# Nanobody side chains at a hydrophobic site on ribosomal protein uS8

A phenylalanine in a surface loop marked the site studied on the target, small ribosomal subunit protein uS8 from Hyphomicrobiales. The binder was a nanobody of 119 residues, numbered sequentially along its chain. All structures and binding effects described here were predicted by computation, not measured in a laboratory.

Target sequence: MTDPLGDMLTRIRNALARRKSFVLAPYSVIRSKVLDVMQEEGYINGYVRVECGKGKYELKIELKYYKASPVIRNLKRISKSGRRIYVAVKDIPQVFNGLGITIISTSKGVMADHQARKCNVGGEVLCSIF

Starting binder: QVQLVESGGGLVQAGGSLRLSCTASGRTSSIWLVAWFRQAPGKEREFLATVDWDDGSTYYMDSVKGRFTISRDKGKNTVYLQMDSLKPEDTAVYYCTALAYSSSPSEYWGQGTQVTVSS

Co-folded model of the target and the binder:
């Protein structure tokens, strides 16, 4: 897999399409940091790191629904391994005037677009959620 | 720059149908999401439906689910909103909007097309 974050997001999309209660993805620090933002912004119920072998870990991601519909309406990988998207704070994309978010990897951490603007930092646009 | 042009609006009797079109031109290669919004007089702009440009997956608000269908034709750079079983409360200006990455601005709006549903 040449895009581990994109792989996790695809697993989430597929699980939501099938109305699964949770989904597993391989562990990594960047994946967990993206999930932290998703939880803080109310798009997932949460996640836990679970051991699946000696020295190997997975993320068990608890998916969120409202009246049988996924809370996540659209989940898109923006920056990819073959095409990285970096923005200054002034150019951070806004998703439908704030109805959604982008998740930005900055020098001050992985955060939602509104948090990056408050911290006055730009960075790599990892994904968008609506 | 991306330019969006809506068409297909007009006057229709309650229970009737209309098909709205939204054609994108300019630097369309970075579009990832297209949505329809509407705004009735004196009301706030309302999100209706969205389509993912790459995989075609859709999402609908409950107010239009089952009556409206969003679709896209990548070959024509066009998004459609098929509106069936129209009601007087569907009267509004309908806007097409698109999100594009690696673009400034990242969000584009059409000028809107009027839909009027008479009782």
């Amino acid at each position: 897999m040449t895009d581990p974050l994109g792989d996790m997001l695809t697993r989430i999309r597929n699980a939501l399409a099938r109305r699964k209660s949770f989904v597993l993805a391989p562990y990594s620090v960047i994946r967990s940091k993206v999930l932290d933002v998703m939880q803080e912004e109310g798009y997932i119920n949460g996640y836990v790191r679970v051991e699946c072998g000696k020295g190997k870990y997975e993320l068990k991601i608890e998916l969120k629904y409202y009246k049988a519909s996924p809370v996540i309406r659209n989940l898109k990988r923006i920056s990819k391994s073959g095409r990285r998207i970096y923005v200054a704070v002034k150019d951070i994309p806004q998703v439908f005037n704030g109805l959604g978010i982008t998740i930005i990897s900055t020098s001050k951490g992985v955060m939602a677009d509104h948090q990056a603007r408050k911290c006055n930092v730009g960075g790599e646009v990892l994904c968008s959620i609506f | 720059q991306v330019q969006l042009v809506e068409s297909g609006g007009g006057l229709v009797q309650a229970g009737g149908s209309l098909r709205l079109s939204c054609t994108a031109s300019g630097r369309t290669s970075s579009i990832w999401l297209v949505a329809w919004f509407r705004q009735a007089p004196g009301k706030e702009r309302e999100f209706l439906a969205t389509v993912d440009w790459d995989d075609g997956s859709t999402y609908y608000m409950d107010s239009v689910k089952g009556r409206f269908t969003i679709s896209r034709d990548k070959g024509k750079n066009t998004v459609y909103l098929q509106m069936d079983s129209l009601k007087p409360e569907d009267t509004a200006v309908y806007y097409c909007t698109a999100l594009a990455y690696s673009s400034s601005p990242s969000e584009y709006w059409g000028q809107g097309t009027q839909v009027t549903v008479s009782s």

In the starting model, that phenylalanine, target F96, was surrounded by binder L33, A35, F37, T97, L99 and E107. Target F130 lay against binder L33, F47 and T50, while target K76 formed salt bridges with binder D52 and D54. Each design was compared with the baseline, the best design up to that point.

## 1. Y to L at position 59

Changing Y to L at position 59 was likely a large setback. In the baseline, this CDR2 tyrosine rested against target R73. With leucine, no reliable binding arrangement emerged, suggesting that a branched aliphatic group could not replace a flat ring beside the arginine.

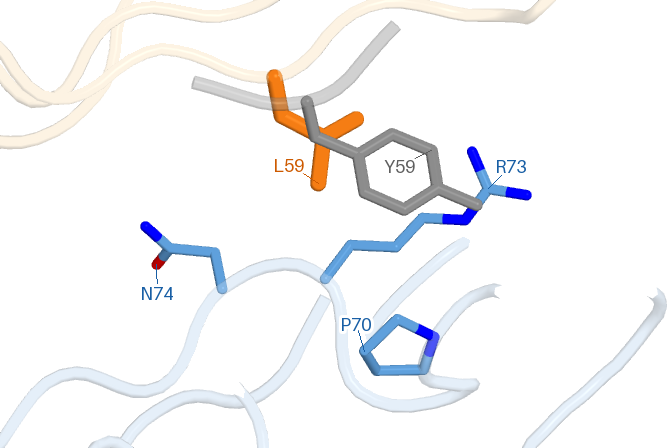
Y to L at position 59 near target P70, R73 and N74, with the old side chain gray, the new one orange and the target's residues blue. These views use one predicted model apiece and draw its polar contacts as dashes; only those that persist from model to model count as bonds in the text.

## 2. Y to Q at position 59

For Y to Q at position 59, the computed verdict was a severely impaired binder. Glutamine offered hydrogen bonding but no ring to lay against target R73, and the complex could not be modelled with confidence. Polarity alone apparently did not substitute for tyrosine.

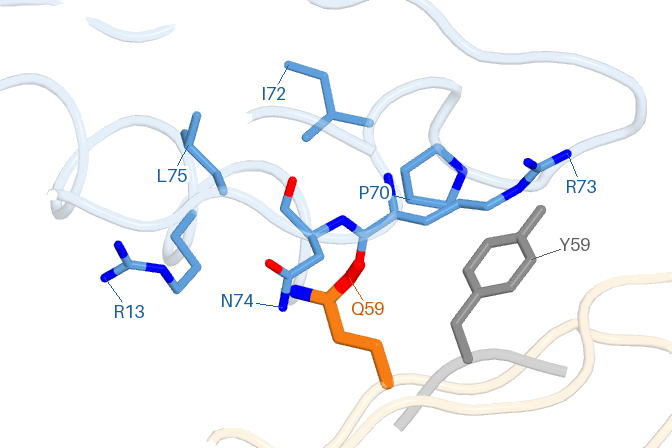
Y to Q at position 59, with target P70, R73 and N74 among the residues drawn.

## 3. T to N at position 50

When T to N at position 50 was introduced, predicted binding improved. The CDR2 threonine had packed against target F130, whereas asparagine only grazed R73, N74 and F130. Binder Y59 gained a hydrogen bond to the target P70 backbone, and binder D52 lost its bond to N74. These contacts did not clearly explain the gain. The design became the baseline.

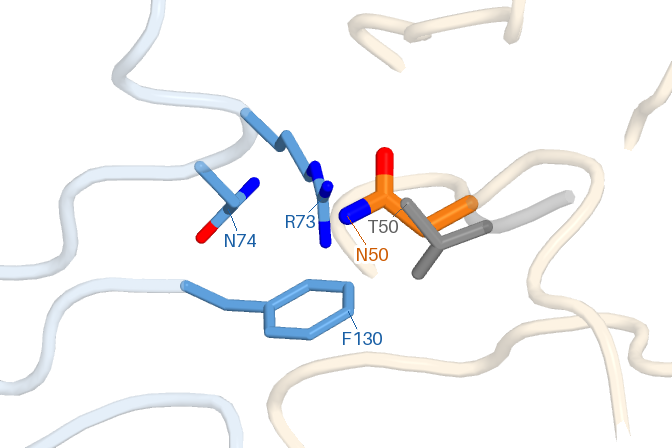
T to N at position 50, beside target R73, N74 and F130.

## 4. L to V at position 33

Against the new baseline, L to V at position 33 was predicted to be worse. The CDR1 leucine had spanned target N74, F96 and F130, but the shorter valine reached only F130. Binder W32 picked up contacts with N74, L75 and F130, while binder D52 lost its salt bridge and S106 its hold on target P93 and Q94. Leucine's reach and shape probably mattered.

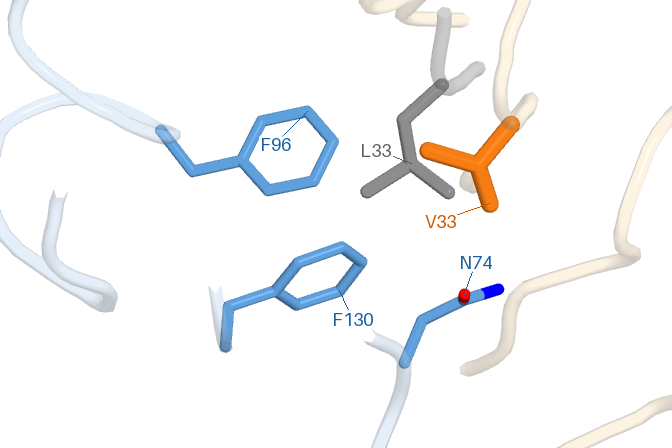
L to V at position 33, with target N74, F96 and F130.

## 5. A to I at position 35

Changing A to I at position 35 was likely a major setback. The small CDR1 alanine had sat directly against target F96, and with isoleucine the binder had no dependable placement. The larger side chain may have occupied space needed by the target's ring.

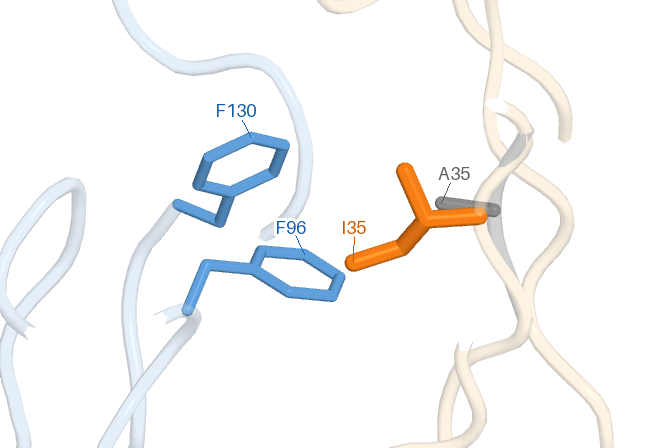
A to I at position 35, laid onto the earlier design's pose near target F96 and F130.

## 6. L to I at position 33

The predicted verdict on L to I at position 33 was a much poorer binder. Leucine had contacted target N74, F96 and F130, but its isomer yielded no trustworthy complex. Isoleucine and valine both branch next to the backbone, so shape appeared to count here beyond hydrophobicity.

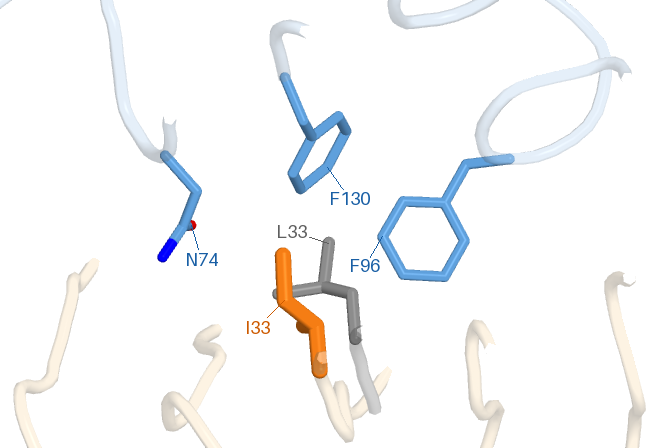
L to I at position 33, shown with target N74, F96 and F130.

## 7. Y to R at position 59

With Y to R at position 59, predicted binding declined sharply. The baseline tyrosine lay against target P70 and R73 and hydrogen-bonded to the P70 backbone. The arginine design had no convincing pose. Repulsion from R73 may have contributed, but loss of the ring was common to the leucine, glutamine and arginine designs.

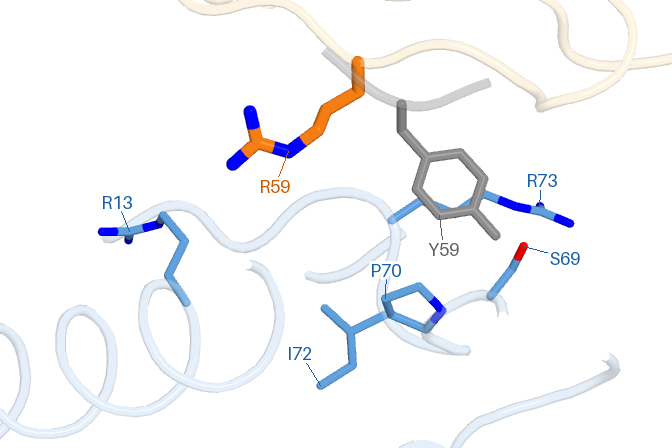
Y to R at position 59, near target S69, P70 and R73.

## 8. S to G at position 106

Relative to the baseline, S to G at position 106 was computed to be better. The CDR3 serine had contacted target P93 and hydrogen-bonded to the Q94 backbone, whereas glycine merely brushed P93.

The binder shifted on the target. Its W32 gained packing against N74 and L75, and its F47 left R73 and met F96, while both salt bridges to K76 disappeared. Glycine's small size or flexibility may have allowed this reseating. The design became the baseline.

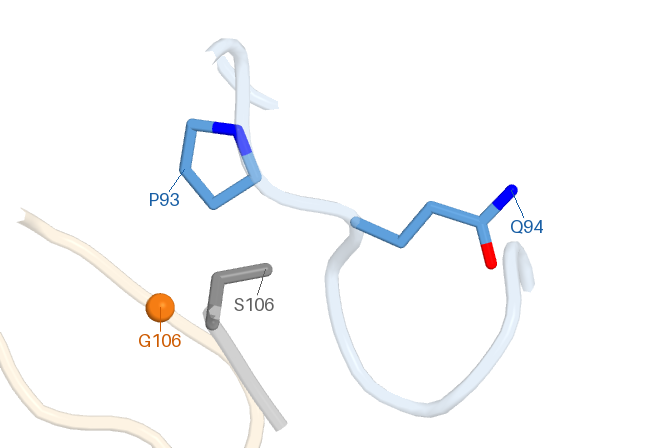
S to G at position 106, beside target P93 and Q94.

## 9. D to P at position 54

Changing D to P at position 54 was likely a serious setback. The CDR2 aspartate now made only marginal contact with target K76, yet the proline design could not be placed reliably. So slight a contact hardly explained the result, and proline may instead have distorted the loop.

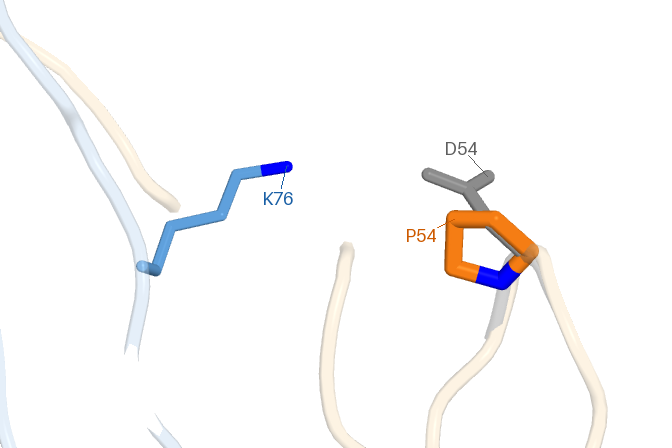
D to P at position 54, laid onto the earlier design's pose near target K76.

## 10. N to T at position 50

For N to T at position 50, the computed verdict was an improved binder. Asparagine had been hydrogen-bonding to target N74 and packing against F96 and F130. Threonine kept the aromatic contacts, while binder W32 and D52 took over the bonding to N74.

This reversed the earlier change, suggesting that the preference at position 50 depended on the pose adopted with G106. The design became the baseline.

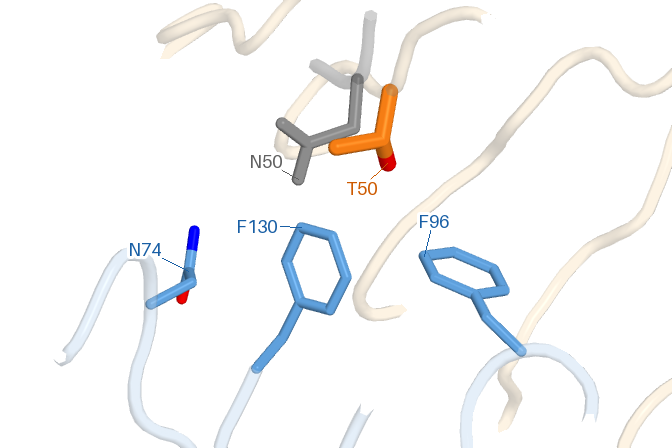
N to T at position 50, with target N74, F96 and F130.

## 11. L to V at position 99

When L to V at position 99 was introduced, predicted binding held roughly steady. The CDR3 leucine had touched target V95 and F96, and valine retained only F96. Possibly in compensation, binder W32 gained V95 while losing L75, binder D54 regained its salt bridge to K76, and binder Y101 hydrogen-bonded to T102. The baseline kept leucine.

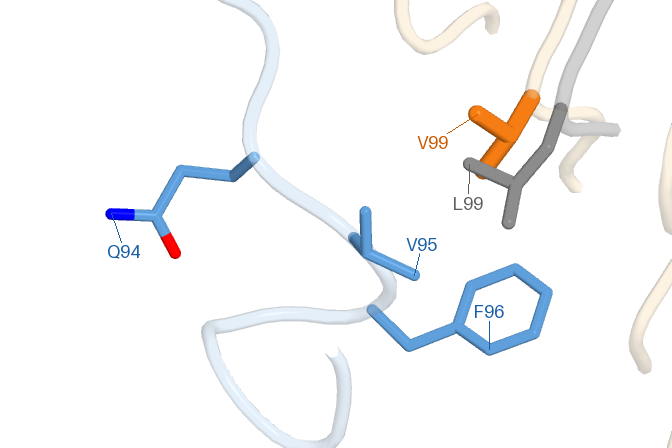
L to V at position 99, near target Q94, V95 and F96.

## 12. P to K at position 105

Compared with the baseline, P to K at position 105 was predicted to be far worse. The CDR3 proline had nestled against target I85 and V87, and lysine gave no credible bound arrangement. A flexible, charged side chain probably suited neither this hydrophobic patch nor the loop's shape.

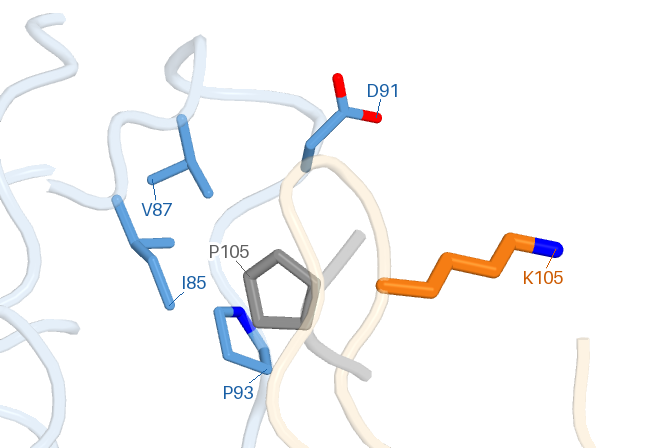
P to K at position 105, laid onto the earlier design's pose near target I85, V87, D91 and P93.

## 13. E to D at position 107

Changing E to D at position 107 was likely a large setback. The CDR3 glutamate had hydrogen-bonded to the backbone of target F96 and N97, but aspartate, one methylene shorter, held only N97. Binder W32 also lost its bond to N74 and its packing on L75 and I129, although binder F37 gained target L99 and the D54 salt bridge returned. Reach appeared to matter, since charge was unchanged.

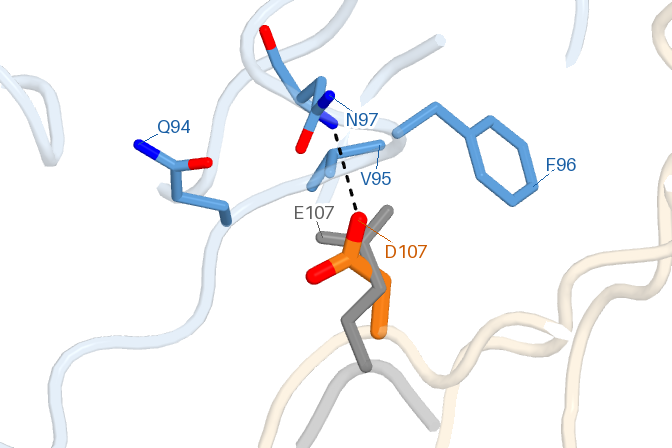
E to D at position 107, beside target Q94, V95, F96 and N97.

## 14. W to Y at position 32

The predicted verdict on W to Y at position 32 was a greatly impaired binder. The CDR1 tryptophan had hydrogen-bonded to target N74 and covered N74, L75, K76, S128 and I129. Tyrosine lay against K76, I78 and S128, bonding to S128.

Both salt bridges to K76 returned, but binder F47 lost F96, Y59 lost F130 and Y101 lost its bond to S128. The broader indole probably helped seat the whole interface.

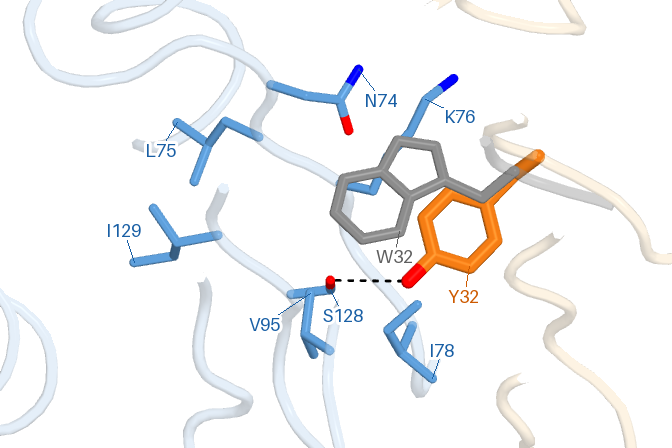
W to Y at position 32, with target N74, L75, K76, I78, S128 and I129.

## 15. P to L at position 105

With P to L at position 105, predicted binding fell steeply. Proline had packed against target I85 and V87, but leucine made no lasting target contact. Binder W32 traded N74 and L75 for I78, and gains at binder F37 and D54 did not compensate. Since lysine also fared badly, proline's compact, rigid ring seemed more important than hydrophobicity alone.

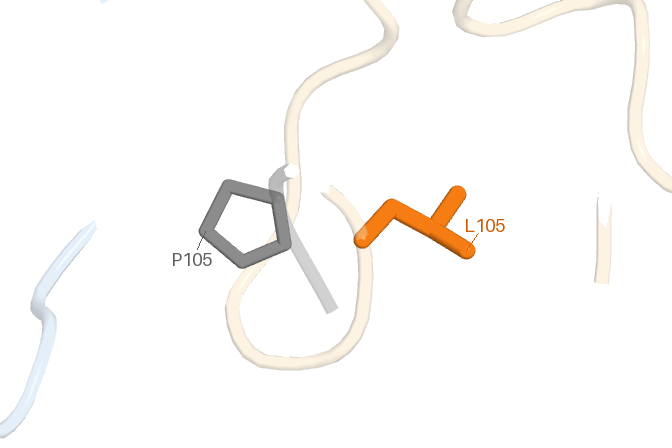
P to L at position 105, with the old binder laid onto the new pose and no target residue close enough to draw.

## Final design and requirements of the site

The best design was the tenth, with a confidently modelled interface and far better predicted binding than the start. Because position 50 had returned to threonine, its only net change was S to G at position 106.

Final binder: QVQLVESGGGLVQAGGSLRLSCTASGRTSSIWLVAWFRQAPGKEREFLATVDWDDGSTYYMDSVKGRFTISRDKGKNTVYLQMDSLKPEDTAVYYCTALAYSSSPGEYWGQGTQVTVSS

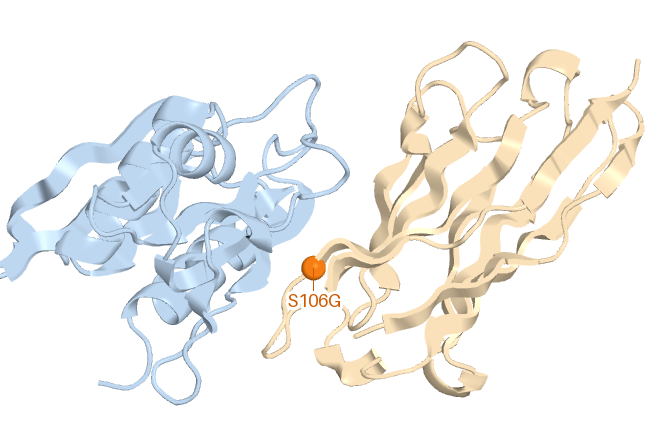
The whole final complex, with the target pale blue, the binder pale orange and the position differing from the start marked by orange spheres.

The predictions favored enclosing target F96 and F130 with closely fitted, largely nonpolar side chains, including leucine at binder position 33, a small alanine at 35, phenylalanines at 37 and 47, and threonine at 50 when paired with G106. Position 99 tolerated leucine or valine. Around this core, they favored tryptophan at 32 for the target's N74 to K76 strand, tyrosine at 59 against R73, proline at 105 against I85 and V87, and a glutamate at 107 long enough to reach the backbone of both F96 and N97.

They disfavored added bulk at 35, beta-branching at 33, proline at 54, loss of the rings at 59 or 105, and smaller side chains at 32 or 107. Salt bridges to target K76 appeared dispensable, and were not worth recovering at the expense of packing.